The target was the polyketide cyclase of Pelomonas aquatica.

Target sequence: MSDARTLATERLLPAPPKRVWQAFADPAQLARWWGPEGFTNEFETCDFREGGAWRSTMIGPDGARYANESRFGALLPRQRIVVDHVSPPRFVLTVTLEAEGGGTRVGWSQCFETAELRQALQAICIPANEQNLDRLARVLAAGAP

Starting minibinder: MSLKEKFREYYAKNSELAKLLERLAAEALEALKDSKDEKEKKEAEQYLQFAPFAMELFYREFLRELRRRRRRRRR

In silico complex, binder last:
Amino acid sequence: MSDARTLATERLLPAPPKRVWQAFADPAQLARWWGPEGFTNEFETCDFREGGAWRSTMIGPDGARYANESRFGALLPRQRIVVDHVSPPRFVLTVTLEAEGGGTRVGWSQCFETAELRQALQAICIPANEQNLDRLARVLAAGAP
Amino acid sequence: MSLKEKFREYYAKNSELAKLLERLAAEALEALKDSKDEKEKKEAEQYLQFAPFAMELFYREFLRELRRRRRRRRR
Repeated sequence: MSDARTLATERLLPAPPKRVWQAFADPAQLARWWGPEGFTNEFETCDFREGGAWRSTMIGPDGARYANESRFGALLPRQRIVVDHVSPPRFVLTVTLEAEGGGTRVGWSQCFETAELRQALQAICIPANEQNLDRLARVLAAGAP
Repeated sequence: MSLKEKFREYYAKNSELAKLLERLAAEALEALKDSKDEKEKKEAEQYLQFAPFAMELFYREFLRELRRRRRRRRR
């Protein structure tokens, strides 16, 4: 809704911002919930700091392997996480955390390089983003590893 | 009709994704064939890796649509 290049959603999660932040900041937790439903992760590098490299492989349900490369942008503790997804498809993900009623309203804004890319990919990215948030909710319910 | 044939029909109806994947593949193959720039070749290889990933996600959405249709019949 913000612009033609962006897919955005939000979710009220029943955990405070500090706990939601830890699910990103701890690579062991991040690896458990990152990605669409049914995918697992192997992190080569996940340097959770501004400018840090994040190189990983997603493994699909049939064992196929997909390399991903990102770099963290702005990291405002318990408030904002920016991920610059530099391997194709290129996008910037901005995650915001806002305290609400004992929980966190998580904003999830995926901005592609072009409106044409967003339009072509929305059929897979809209559901993938909701699945990713479902997985995050489950990690928060199960607690830290 | 086989599951594979049903997916091909579903894919054909989602032409914007199909056009993107076909264009990226063509551009990447052209770069790999003609480019002397190793960075450009690496980027082309990364795009070719993306296409199977996108197809896997799309196939999973197709399967979810099939399950949704079966559940609607049970109203």

All structures and changes in binding described here were predicted by computer, and none was measured at the bench.

The binder mutation E56H was computed to be favorable. On helix 3, E56 had placed its negative charge near the target's D62, whereas histidine rested against the target's F39. Relief of that repulsion and the new ring contact probably outweighed the loss of a hydrogen bond from binder E61 to target Q131. This mutant became the working design.

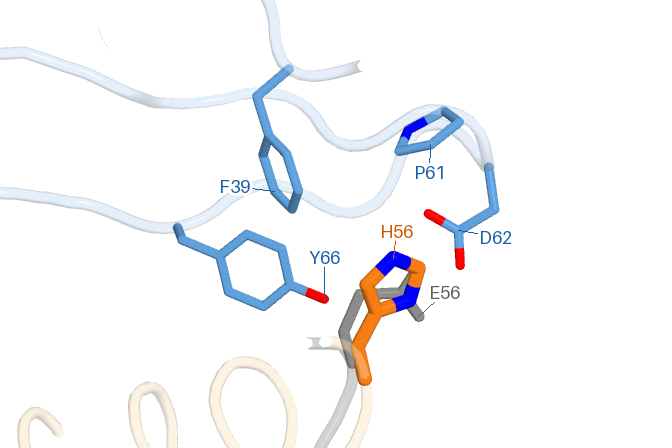
E56H with target F39, P61, D62 and Y66, showing the old side chain in gray, the new one in orange and the target's residues in blue. Each close-up shows one of several predicted models, with close polar atoms joined by dashes; the text follows the consensus of the predictions, so the two can differ.

L17Q, L20K and F50M together were computed to be strongly unfavorable. On helix 2, L17 had touched target A120, and L20 had covered target L117, A120 and L121. On helix 3, F50 had met target P89 and L121. The mutant could not be placed reliably, so its contacts were unknown, but putting glutamine and lysine against a nonpolar patch while removing an aromatic ring may have cost too much packing. The working design was unchanged.

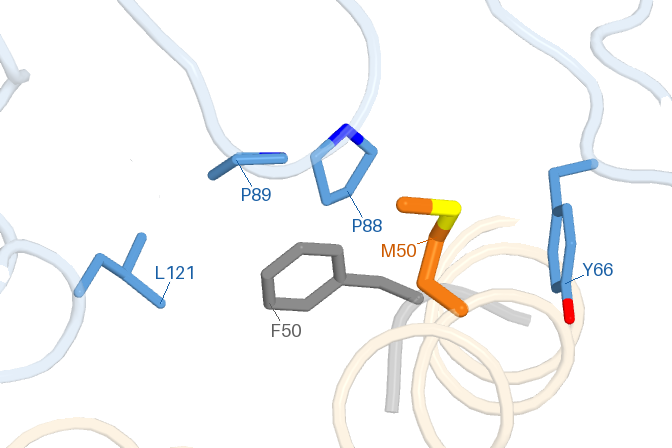
F50M, with the mutant overlaid on the earlier design's pose, beside target Y66, P88, P89 and L121.

The combination of L17F, L20H, P52G and R60N came out favorable in the calculation. Position 17 shifted its contact from target A120 to I124, a good nonpolar partner for a phenyl ring, while H20 kept target L117 and A120 but gave up L121. G52, like the proline before it, only grazed target Y66, although removing proline may have eased helix 3. N60 lost the arginine's hydrogen bond to the backbone of target E37 and just brushed target F39.

Elsewhere, binder F53 gained target P36 and binder E61 recovered its hydrogen bond to target Q131, while binder E16 and F58 lost target A120 and A123, respectively. No single mutation could be credited, and all four entered the working design.

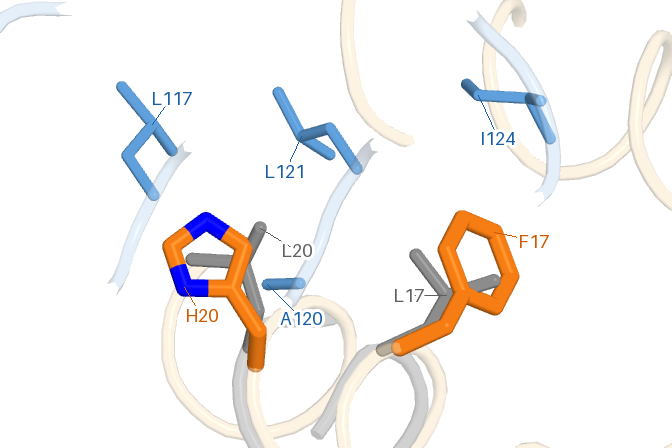
L20H and L17F with target L117, A120, L121 and I124.

E27R was computed to be roughly neutral. Neither glutamate nor arginine at this helix 2 position made a lasting contact with the target, which probably explained why reversing the charge mattered so little. It was not carried forward.

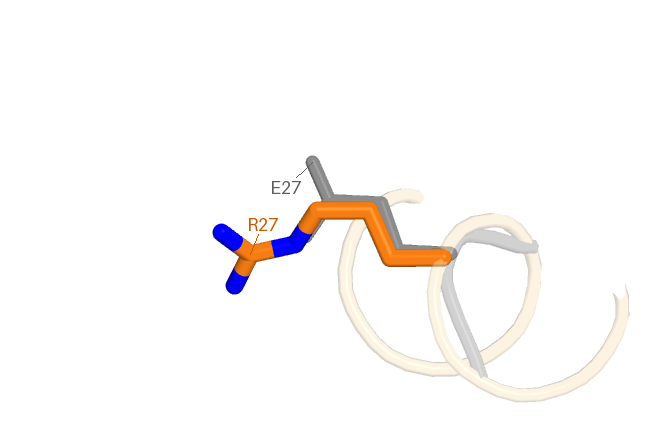
E27R, with no target residue near enough to be drawn.

For F53L, E61P and R64N, the computed effect was highly unfavorable. F53 had nestled among target P36, F39, M58 and Y66, and E61 had lain against target P127 while hydrogen bonding to Q131. R64 had only skimmed target E37 and Q131. No dependable complex emerged for the mutant, which was dropped. A smaller side chain in the hydrophobic cluster and a proline within helix 3 were both plausible causes.

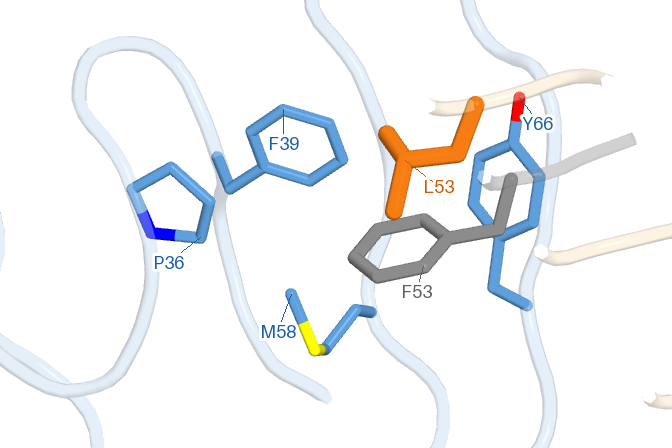
F53L among target P36, F39, M58 and Y66.

On its own, F53Q was computed to be strongly unfavorable and was rejected. Glutamine retained target Y66 but lost P36, F39 and M58. This single mutation pointed to F53 as an anchor, presumably because a polar amide could not replace a flat hydrophobic ring among proline, methionine and aromatic side chains.

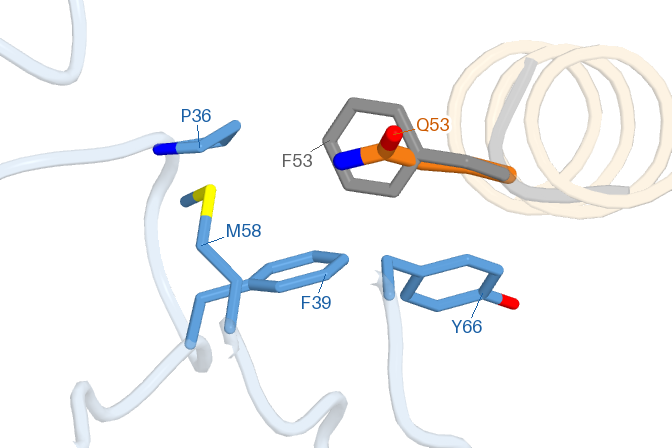
F53Q with target P36, F39, M58 and Y66.

A mutant carrying Q49R, F50A and F53L was predicted to be very unfavorable. Q49 had lain along target Y66 and A67, with a hydrogen bond to the A67 backbone. F50 had covered target P88, P89 and L121, and F53 the cluster around target F39. The new binding arrangement was uncertain, but shrinking both phenylalanines probably removed much of the nonpolar core of the interface. None of these mutations was kept.

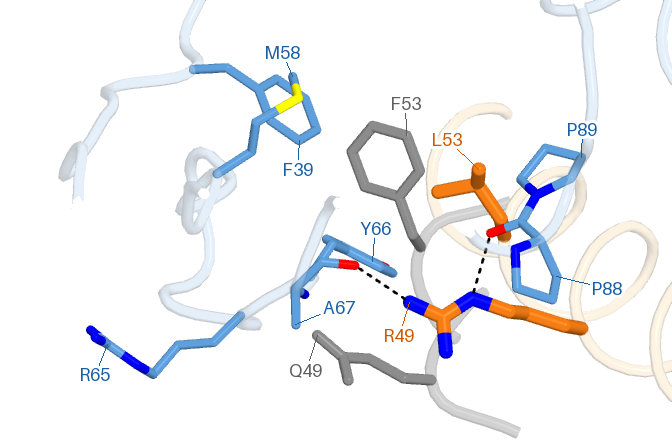
F53L and Q49R with target F39, M58, R65, Y66, A67, P88 and P89.

E61D was computed to be unfavorable. Like glutamate, aspartate touched target P127 and hydrogen bonded to Q131, so the contacts did not explain the difference. The shorter side chain may have reached the same partners with poorer geometry. The working design retained E61.

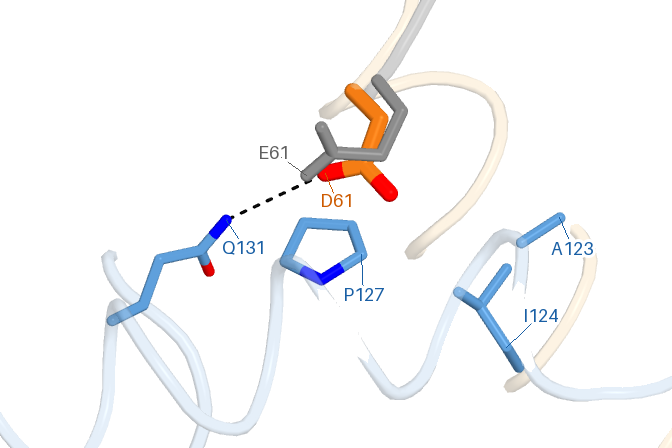
E61D beside target A123, I124, P127 and Q131.

Combining E16L, Y47D and F50L gave a markedly unfavorable prediction. E16 had rested on target Q119, whereas leucine only brushed Q119 and A120. D47 lost the tyrosine's contact with target P88, and L50 held target P88 and P89 but no longer reached L121. Binder F53 also slipped off target P36. Aromatic rings often stack well on proline, so losing two beside this target loop may have been the main cost. The mutant was set aside.

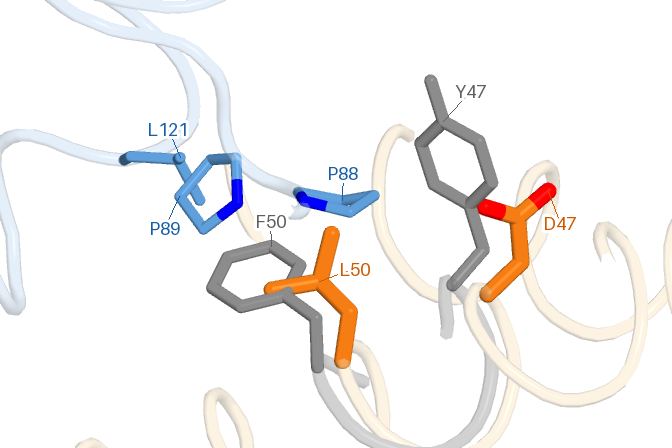
F50L and Y47D with target P88, P89 and L121.

F50M, F53L and A54V were computed to be unfavorable by a wide margin and were not adopted. Valine pressed against target L121 and I124, where alanine had scarcely reached I124. However, M50 lost target L121 and L53 lost target P36, while binder E16 and F17 parted from target Q119 and I124. Added bulk at position 54 apparently did not compensate for the missing rings, and may itself have displaced helix 2.

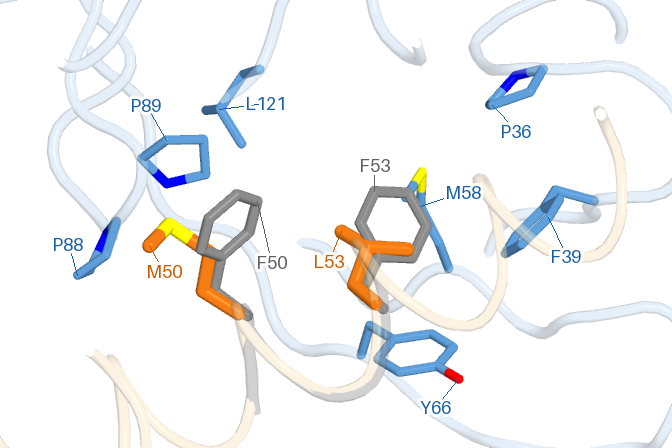
F53L and F50M with target P36, F39, M58, Y66, P88, P89 and L121.

With E16L, Q46W and Q49N, the computed change was favorable. On helix 3, Q46 had touched only target P88, but tryptophan spread across A67, N68, S87 and P88. The shorter N49 preserved the contacts with target Y66 and A67, including the backbone hydrogen bond, and binder H56 gained packing against target Y66. L16 made only glancing contact with target Q119 and A120, in place of the glutamate's firmer contact with Q119. The broad indole ring seemed the likeliest source of the gain, although it was not tested alone. All three mutations joined the working design.

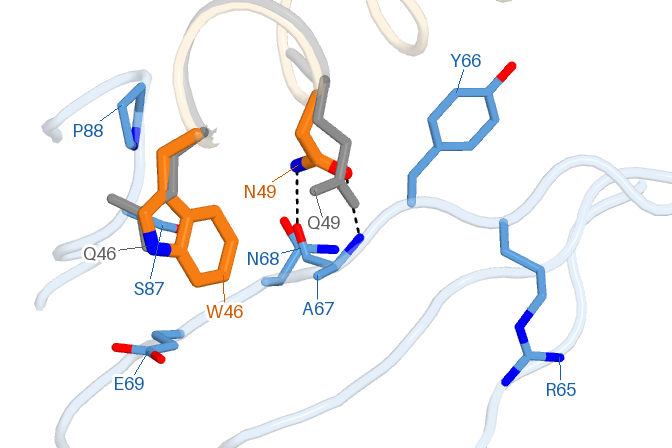
Q46W and Q49N with target R65, Y66, A67, N68, E69, S87 and P88.

The set L16S, Y47F, F53A and E61L was computed to be strongly unfavorable. S16 remained marginal near target Q119, and F47 kept target P88, but A53 retained only Y66 from its target cluster. L61 lay against target I124 and P127 without the hydrogen bond to Q131. Binder H20, N49 and F50 also lost packing with target L117, A67 and P88, respectively. New salt bridges, from binder R23 to target E116 and binder E43 to target R90, evidently did not offset these losses. The working design stood.

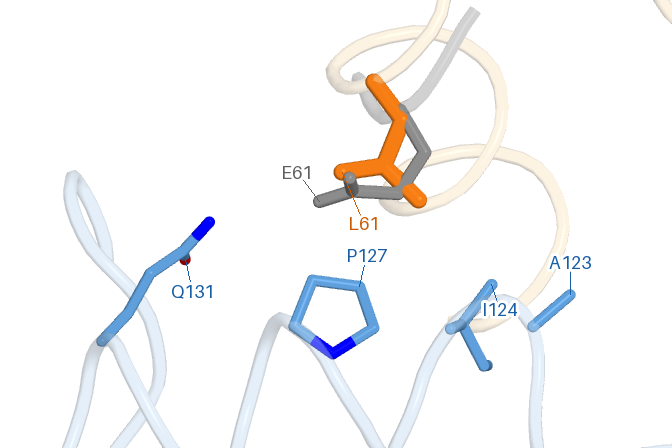
E61L with target A123, I124, P127 and Q131.

F50T, A54S, L57A and E61K produced a very unfavorable prediction and were discarded. F50 had covered target P88, P89 and L121, A54 had sat at the edge of target I124, and L57 had bridged target P36, F39 and I124. With no trustworthy placement of the mutant, the explanation was tentative: smaller or more polar side chains stripped hydrophobic surface from helix 3, and lysine may not have suited the site of E61 beside target Q131.

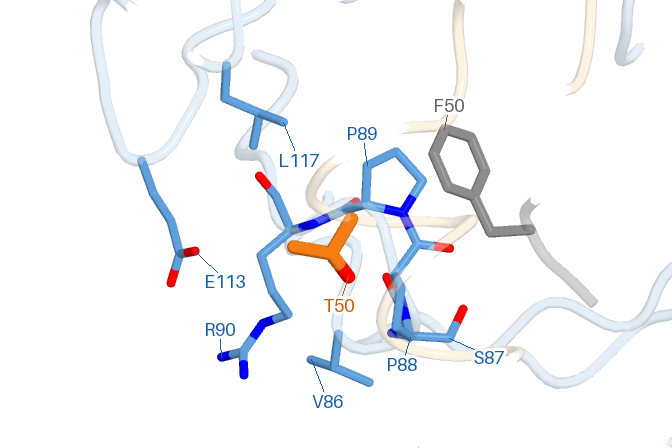
F50T, superimposed on the earlier design's pose, with target V86, S87, P88, P89, R90, E113 and L117.

Together, W46I, N49W, H56G and E61V were computed to be highly unfavorable. W46 had spanned the target surface between A67 and P88, and H56 had leaned on target F39 and Y66. Binder N49, H56 and E61 had hydrogen bonded to the target's A67 backbone, Y66 and Q131, respectively. The mutant's contacts could not be established, but it probably sacrificed both ring packing and polar pairing. It was not retained.

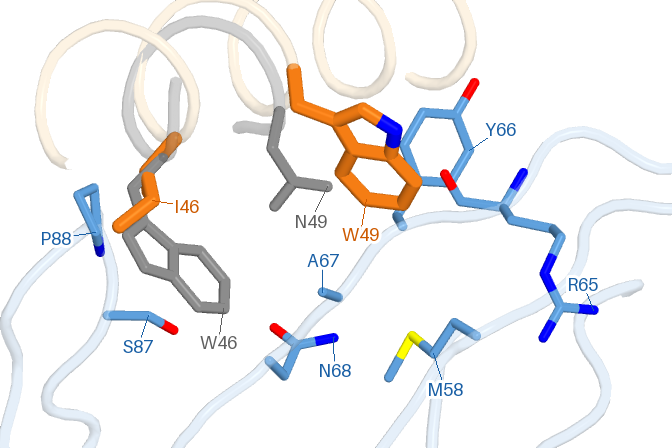
N49W and W46I, overlaid on the earlier design's pose, with target M58, R65, Y66, A67, N68, S87 and P88.

F53Q, now made in the working design containing W46, was again computed to be strongly unfavorable. This time, removing the ring from target P36, F39, M58 and Y66 left no reliable binding arrangement. The added tryptophan had apparently not made the anchor dispensable, and F53 stayed.

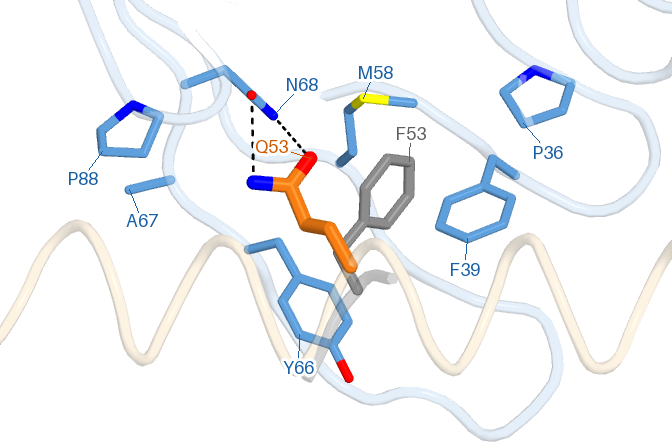
F53Q with target P36, F39, M58, Y66, A67, N68 and P88.

For Y47F, F53W and F58V, the calculation was sharply unfavorable. Y47 had rested on target P88, F53 in the cluster around target F39, and F58 on target I124. The mutant's position was too uncertain to assign contacts. Tryptophan may have been too large for the site, or valine too short to reach target I124, but the effects could not be separated. The mutations were left out.

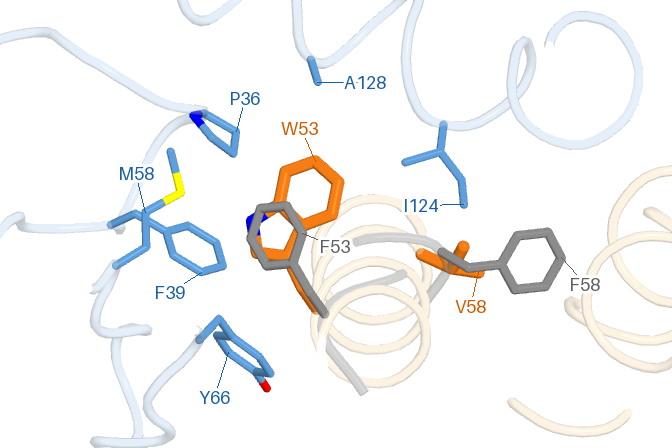
F53W and F58V with target P36, F39, M58, Y66, I124 and A128.

F17Y, F53L and L57K were computed to be very unfavorable as a group. F17 and L57 had shared target I124, while F53 and L57 had shared target P36 and F39. No convincing complex was predicted. A charge and a hydroxyl introduced at this nonpolar surface, along with the loss of the F53 ring, could have disrupted the interlocking contacts. The working design was kept.

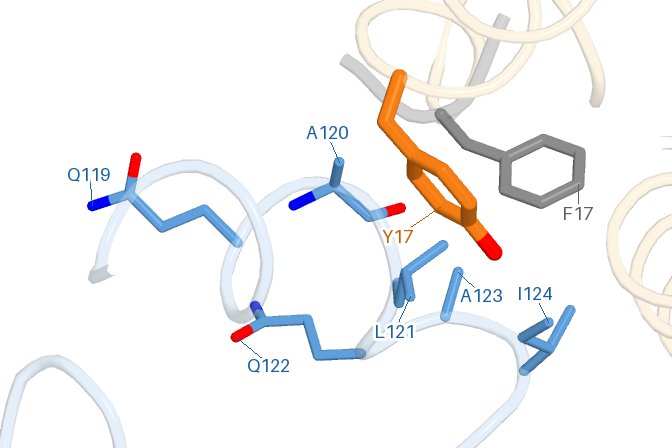
F17Y, superimposed on the earlier design's pose, with target Q119, A120, L121, Q122, A123 and I124.

The mutant with L16I, Y47F, F58W and E61S came out strongly unfavorable in the prediction and was rejected. L16 had been peripheral, while Y47 had contacted target P88, F58 target I124, and E61 target P127 and Q131. The new contacts were unresolved. Serine may have fallen short of target Q131, or tryptophan may have crowded the target helix around I124.

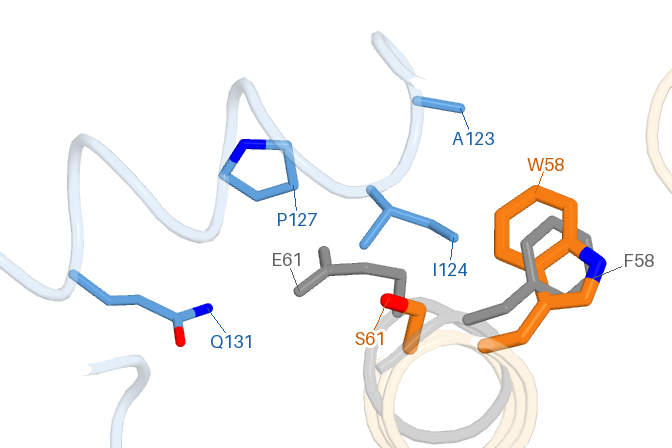
F58W and E61S with target A123, I124, P127 and Q131.

The best design overall carried E16L, L17F, L20H, Q46W, Q49N, P52G, E56H and R60N. It was computed to be far more favorable than the starting binder, and its interface was predicted with confidence.

Final sequence: MSLKEKFREYYAKNSLFAKHLERLAAEALEALKDSKDEKEKKEAEWYLNFAGFAMHLFYNEFLRELRRRRRRRRR

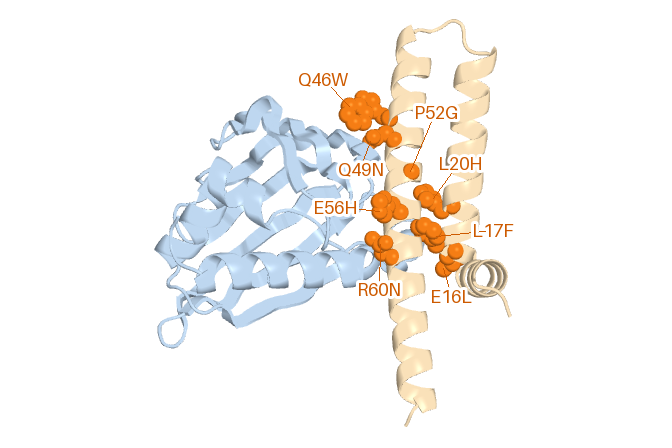
The whole final complex, with the target in pale blue, the binder in pale orange and the side chains that differ from the start as orange spheres.

Against this target, the predictions favored a broad aromatic and aliphatic face on binder helix 3. The clearest preference was for phenylalanine at position 53, set among target P36, F39, M58 and Y66. Binder W46, Y47 and F50 gathered around the target's P88 loop, while binder L57, F58 and F17 met target I124, and binder H20 covered target L117 and A120. Support for these other side chains came from their contacts and from combined mutations, so their individual contributions remained uncertain.

Around that core, the predictions favored polar groups with suitable partners: an amide at binder position 49 for the target's A67 backbone, histidine at 56 for target F39 and Y66, and glutamate rather than aspartate at 61 for target P127 and Q131. They argued against an acidic side chain near target D62 and against glutamine at binder position 53. Every combination that replaced binder F50, F53, L57 or E61 was also computed to be strongly unfavorable, even when it added packing or salt bridges elsewhere.